# A nanobody against a DUF4404 family protein

The binder covered a mostly helical surface, a patch of leucines bordered by polar side chains and a short loop. The target was a DUF4404 family protein from Chloroflexota, possibly a single domain of it. All structures and outcomes here were computed, and none was tested experimentally.

Target sequence: MNTPEFQTLLEQLRHELESADSIDDKGRELLQALDADIHALLERSEQASLSSTLSRLDAAIVHFEVEHPRLTAALSQLFASLSNAGI

Starting nanobody: QVQLVESGGGLVQAGGSLTLSCVASGRTQLIAIMGWFRQAPGKEREFVAAISLSSGSTNYADSVKGRFTISRDDAKNTVYLQMNSLKPEETAVYYCAAIGLFGPSGSLEDADYWGQGTQVTVSS

Predicted starting complex, target first:
Amino acid sequence: MNTPEFQTLLEQLRHELESADSIDDKGRELLQALDADIHALLERSEQASLSSTLSRLDAAIVHFEVEHPRLTAALSQLFASLSNAGI
Amino acid sequence: QVQLVESGGGLVQAGGSLTLSCVASGRTQLIAIMGWFRQAPGKEREFVAAISLSSGSTNYADSVKGRFTISRDDAKNTVYLQMNSLKPEETAVYYCAAIGLFGPSGSLEDADYWGQGTQVTVSS
């Protein structure tokens, strides 16, 4: 799961966040929760859940898709990567 | 980018109290964890305290547990370090540090952002 390919997608997501104009409070909360989920997965924590992480990714994609299409694309690539790697 | 600016340092008597502040500015939506390190003259920088901005979980160095409290005011993008019962050996420059979202590590020792530091001097 923590592959060089996955880390590249995280770097792309970080880049799009740095470039994004105003992100609302709801968006920020979604991203912070997603970050915690992803790190739990990478650390193979007992609290880690792939299905809940994918649900949270989907919620973030829906939230950002109208006003932040590039951020949404980065999130969608992470979703695809986790879906394929975790089956 | 994120900038961190510390304030609240100064001279305080042993046994006294001091509150440090760290104001984050810039792209603060990028921050996952904030915290404090300190460096005394001739010594290595050491971890003091950290707070997760998503969970609110806190972590403290053993040497400060029960005396120091880290907290956050989300509306002001500010993290506080309340220091009580200060000892002369806690004289140091105190640095604010932060980790950005979606980084490869969750360890504050590898923080992405650092402040310039604020001097705390505890007189005996």

Residues are numbered sequentially along each chain, without an antibody numbering scheme. Every mutation was on the binder, and each mutant was built from and compared with the best design so far.

## The loops facing Gln32 and Asp35

The first mutant combined Q29L in CDR1 with L53W in CDR2. Gln29 had rested against the target's Arg28, and Leu53 had grazed its Gln32. Predicted affinity roughly matched that of the starting design, which was kept. Both new side chains only brushed those same partners, so their hydrophobic surface probably went unused.

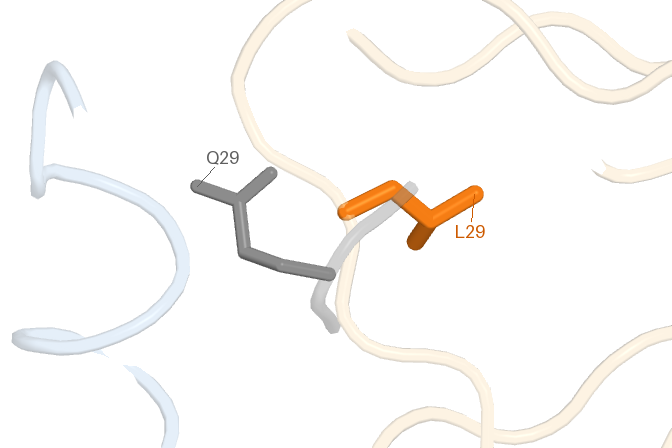
Q29L, with the old binder overlaid on the new pose and no target residue near enough to draw; close-ups show old side chains in gray, new ones in orange and target residues in blue. Here and below, any dashes link polar atoms that lie close in one sampled model; the text goes by what most predictions agree on, which may be fewer bonds.

Next came S54G in CDR2 and G106R in CDR3. Ser54 had lain against the target's Gln32, while Gly106 had no steady partner. The pair made the binder stickier in the prediction, and both were carried forward. Arg106 formed a salt bridge with the target's Asp35 and both hydrogen-bonded to and leaned on His39, while Gly54 only skimmed the surface. The charge pairing was a plausible cause, although neither mutation was tried alone.

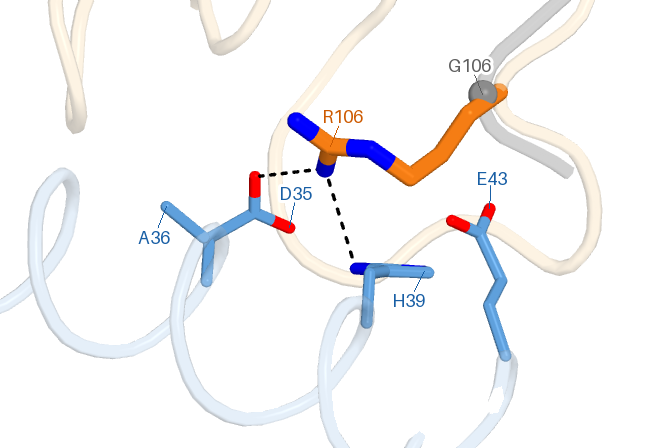
G106R with target Asp35, Ala36, His39 and Glu43.

L101P replaced a CDR3 leucine that touched the target's Leu17, Leu31, Gln32 and Asp35. According to the model, binding increased, and this became the best design so far. Pro101 touched only Asp35, but CDR1 gained contacts: Gln29 with target Leu17, Leu30 with Glu18, and Ala32 with Asp35. The compact ring may have stiffened CDR3 and left CDR1 room to settle.

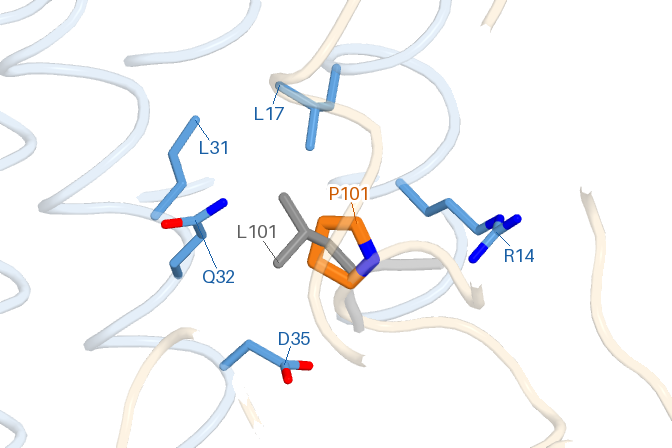
L101P with target Leu17, Leu31, Gln32 and Asp35.

P101Y then exchanged that proline, resting on the target's Asp35, for an aromatic residue. Predicted affinity fell sharply, so proline stayed. Tyr101 reached target Leu17, Gln32 and Asp35, but the binder's Gln29, Ile31 and Ala32 each lost a contact. As with leucine, bulk here seemed to come at the expense of CDR1.

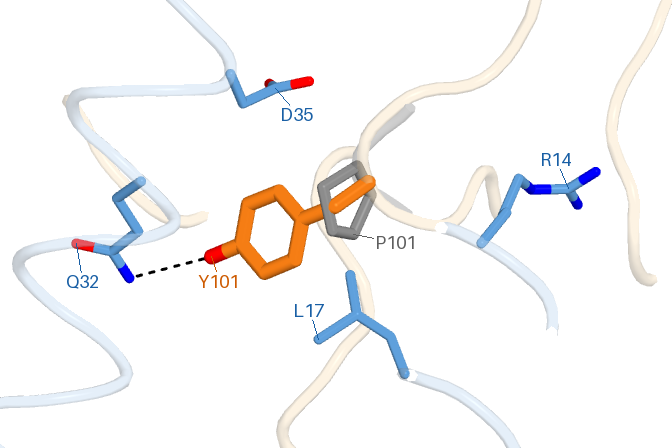
P101Y with target Arg14, Leu17, Gln32 and Asp35.

## CDR1 and CDR2 along the edges

R27S shortened a CDR1 arginine that hydrogen-bonded to the target backbone at Leu17, Glu18 and Ala20. The modelled binder became far less sticky, and the mutant was dropped. Ser27 found no lasting partner, and the binder shifted, trading contacts at target Gln32 and Asp35 for backbone hydrogen bonds involving Arg28 and Glu18. Arginine had probably anchored the pose by capping the exposed carbonyls where the target's helix ended.

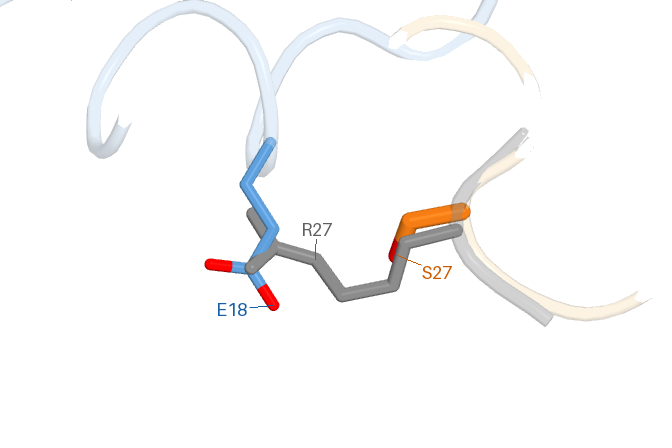
R27S near target Glu18, with the old binder overlaid on the new pose.

I31T and L53Y both altered residues facing the target's Gln32, which Ile31 hydrogen-bonded through its backbone and Leu53 rested against. The model indicated a large decrease in binding, and neither was kept. Thr31 preserved the bond and Tyr53 spread across target Arg28, Glu29 and Gln32, while the binder's Ala32 left Asp35. These contacts did not clearly explain the loss or single out either mutation.

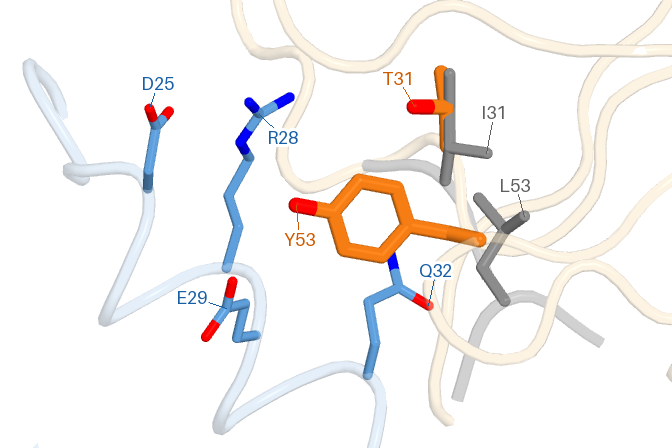
L53Y and I31T with target Asp25, Arg28, Glu29 and Gln32.

S55Q lengthened a CDR2 serine that had only brushed the target's Ala36. Computed affinity decreased, and serine was retained. Gln55 lay against Ala36 and hydrogen-bonded to target Gln47. An exposed hydrogen bond may not have repaid the cost of ordering a flexible side chain.

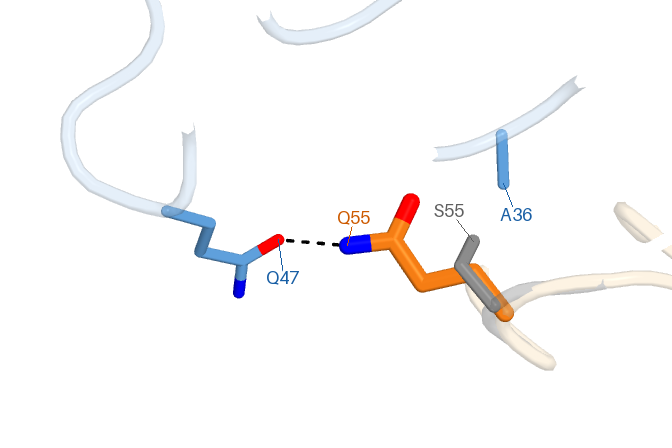
S55Q with target Ala36 and Gln47.

## The leucine patch and its rim

Q29E and F102E introduced two acids. Gln29 had touched the target's Leu17 and Ile23 and hydrogen-bonded to its Ala20 backbone. Phe102, in CDR3, had nestled among target Leu10, Leu13, Leu17, Leu31, Leu34 and Ile38, also touching Asp35 and bonding to it through the binder's backbone. The pair left the binder far less sticky in the prediction and was discarded. No reliable pose emerged. Burying a charge among leucines was likely costly, though Glu29 could also have contributed.

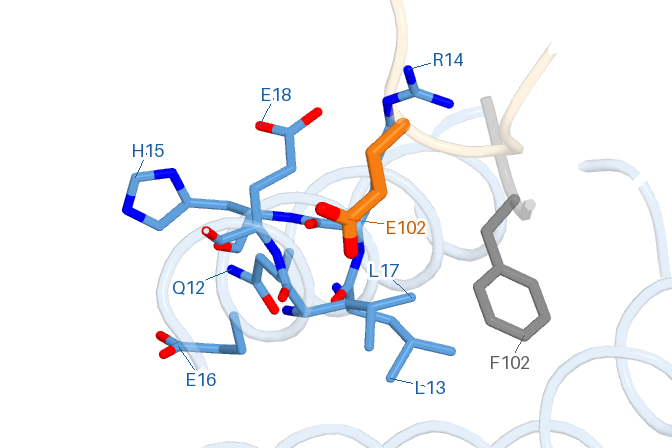
F102E overlaid on the earlier design's pose, near target Leu13, Arg14, Leu17 and Glu18.

I31V trimmed a methyl group from the residue whose backbone bonded to the target's Gln32. According to the model, binding was essentially unaffected, and isoleucine stayed. Val31 made the same bond, as expected of a main-chain contact.

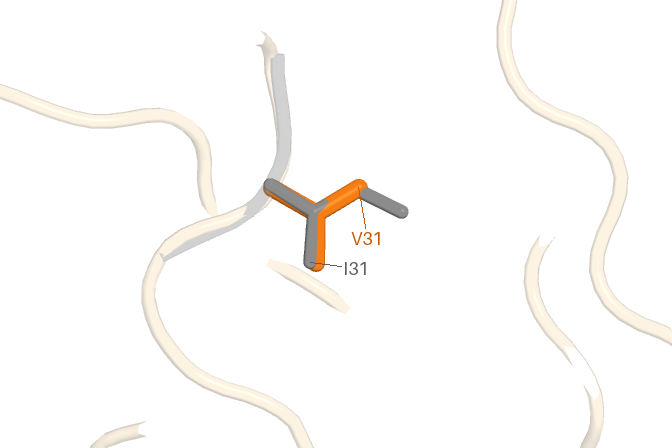
I31V, with no target residue near enough to draw.

F102G removed the ring that sat in the target's leucine patch. Predicted affinity dropped steeply, and the mutant was set aside. The binder no longer had a dependable pose. As a lone mutation, this pointed to Phe102 as a hydrophobic anchor, although glycine may also have loosened the loop.

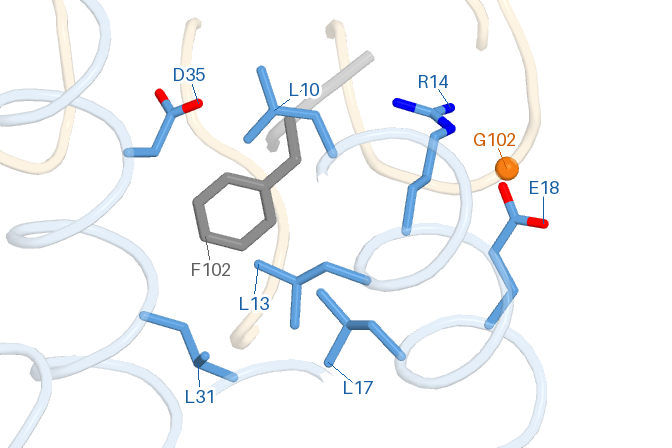
F102G overlaid on the earlier design's pose, with target Leu10, Leu13, Leu17, Leu31 and Asp35.

L30Y enlarged a CDR1 leucine lying against the target's Leu17 and Glu18. In the model, the binder became much less sticky, so leucine remained. Tyr30 kept both contacts and added hydrogen bonds to the backbone of both residues. The contacts did not account for the loss.

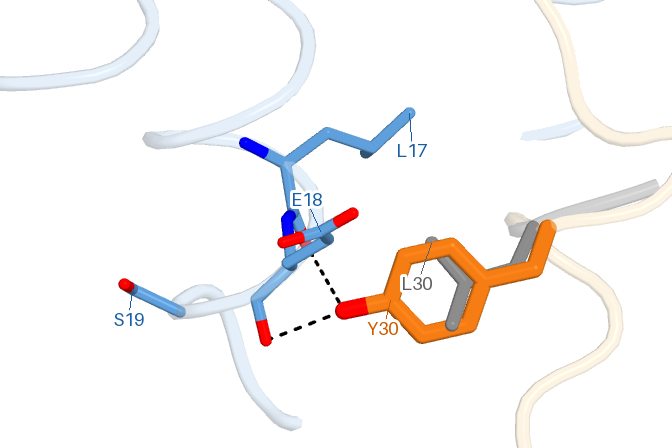
L30Y with target Leu17, Glu18 and Ser19.

F102Q and R106E changed both the ring in the leucine patch and the arginine paired with the target's Asp35 and His39. The model gave a large decrease in binding, and both were rejected. No pose could be assigned with confidence. Glutamine would suit the oily patch poorly and glutamate would repel Asp35, but their shares could not be separated.

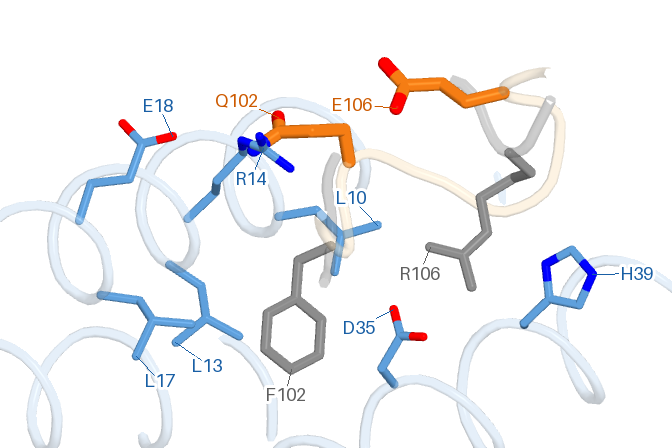
F102Q and R106E overlaid on the earlier design's pose, with target Leu13, Leu17, Asp35 and His39.

## CDR1 and its neighbors

R27N returned to the arginine bonded to the target backbone at Leu17, Glu18 and Ala20. Predicted affinity decreased greatly, and arginine was kept. Asn27 only grazed Glu18, and the binder slid toward target Arg28 much as it had with serine. A short, neutral hydrogen-bond donor apparently could not replace arginine's reach and charge.

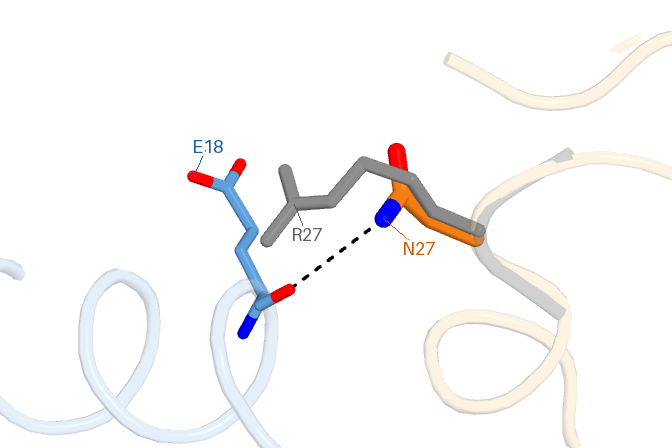
R27N near target Glu18, with the old binder overlaid on the new pose.

A32Y and R106P altered two residues that met the target's Asp35, Ala32 by close contact and Arg106 by its salt bridge. The computed binder was far less sticky, and neither mutation was adopted. It found no convincing pose. Tyrosine may have crowded a tight spot, while proline could not form the salt bridge and may have bent CDR3.

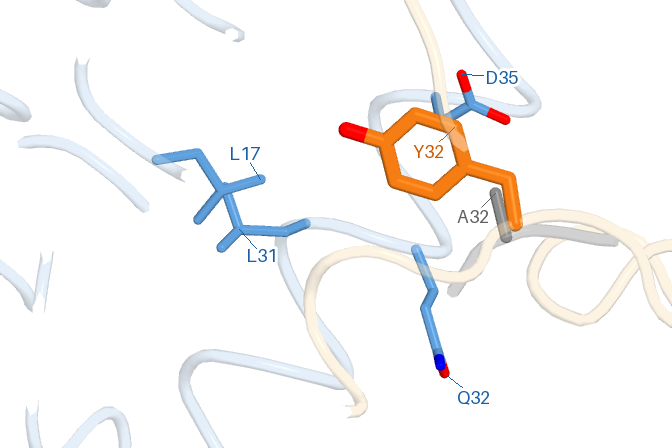
A32Y overlaid on the earlier design's pose, with target Leu17, Leu31, Gln32 and Asp35.

Q29I was paired with L53W. Gln29 had bonded to the target's Ala20 backbone and touched Leu17 and Ile23, and Leu53 had lain on Gln32. According to the model, binding decreased markedly, and the mutant was dropped. Ile29 moved against target Ile23, Arg28 and Leu31, Trp53 stayed on Gln32, and the binder's Ala32 lost Asp35. The similar Q29L and L53W pair had been tolerated before Gln29 acquired its hydrogen bond, so losing that bond may have mattered here.

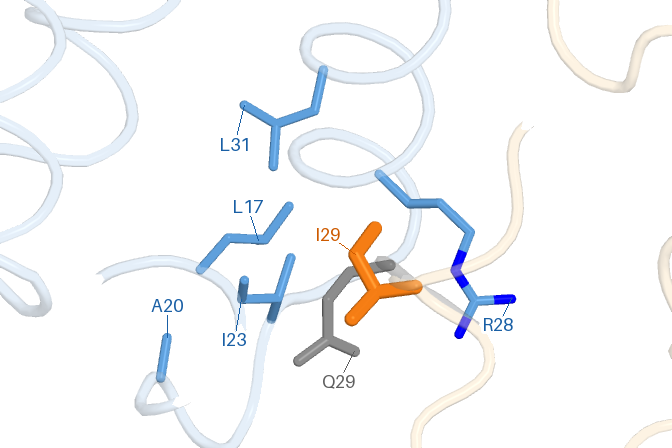
Q29I with target Leu17, Ala20, Ile23, Arg28 and Leu31.

G100M added a side chain at a CDR3 position with no steady target contact. Computed affinity fell far, and glycine stayed. Met100 found no partner either, but CDR1 rearranged: Arg27 lost its bond to target Ala20, Gln29 left Leu17, and Leu30 swung from Glu18 toward Arg28, Leu31 and Gln32. Glycine probably supplied space or a backbone shape that the neighboring loop depended on.

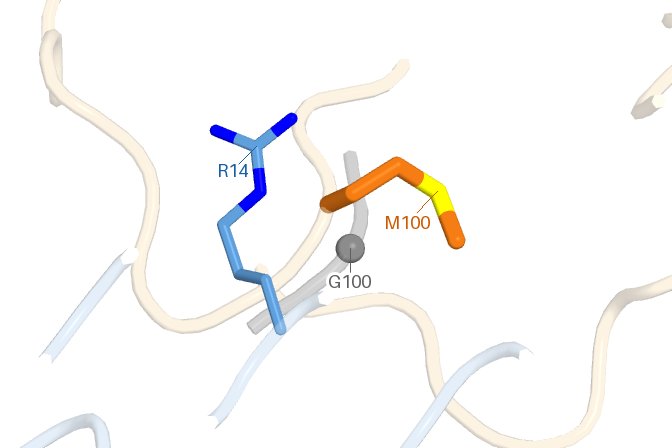
G100M near target Arg14.

L30F and G54Q enlarged Leu30, which touched the target's Leu17 and Glu18, and Gly54, which skimmed its Gln32, Ala33 and Ala36. The predicted binder was much less sticky, and neither was retained. Phe30 moved to target Leu31 and Gln32, and Gln54 bonded to the Gln32 backbone, while the binder's Ile31, Ala32 and Leu53 lost their contacts. Crowding around Gln32 was a plausible cause, with either mutation or both responsible.

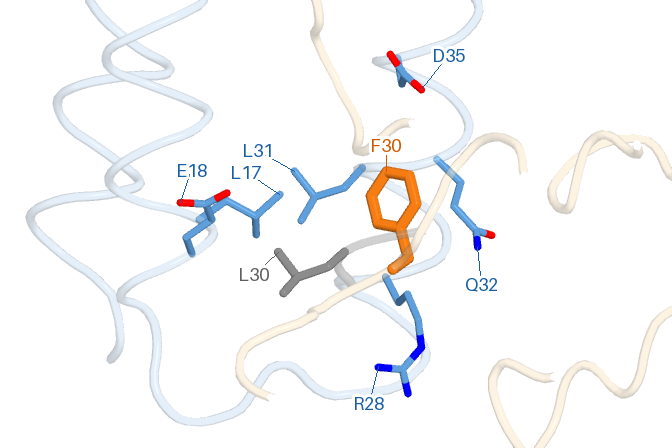
L30F with target Leu17, Glu18, Leu31 and Gln32.

## The final design

The best design overall carried S54G, L101P and G106R. Its predicted binding was far better than that of the start, with moderate confidence in the modelled interface.

Final sequence: QVQLVESGGGLVQAGGSLTLSCVASGRTQLIAIMGWFRQAPGKEREFVAAISLGSGSTNYADSVKGRFTISRDDAKNTVYLQMNSLKPEETAVYYCAAIGPFGPSRSLEDADYWGQGTQVTVSS

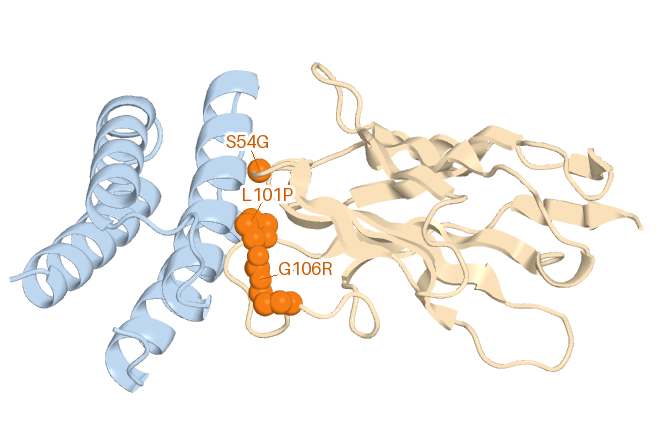
The whole final complex, with the target in pale blue, the binder in pale orange and side chains that differ from the start as orange spheres.

## What the target wants from a binder

The predictions favored a large hydrophobic side chain, Phe102, in the target's leucine patch, with an arginine on either side. Arg27 held the target backbone at Leu17, Glu18 and Ala20, and Arg106 met Asp35 and His39, although its contribution was never isolated. Between them, the favored binder had compact residues at Gly100 and Pro101, a mid-sized aliphatic Leu30, and Gln29 as a hydrogen-bond donor. Position 31 worked through its backbone and accepted isoleucine or valine.

The predictions argued against short side chains at binder position 27, glycine at 102, and added bulk at 30, 55, 100 or 101. Polar or acidic residues at 102, an acid or proline at 106, and larger residues at 32 or 54 also fared badly, though only in paired mutations. Extra contacts were a poor guide, especially when they displaced CDR1.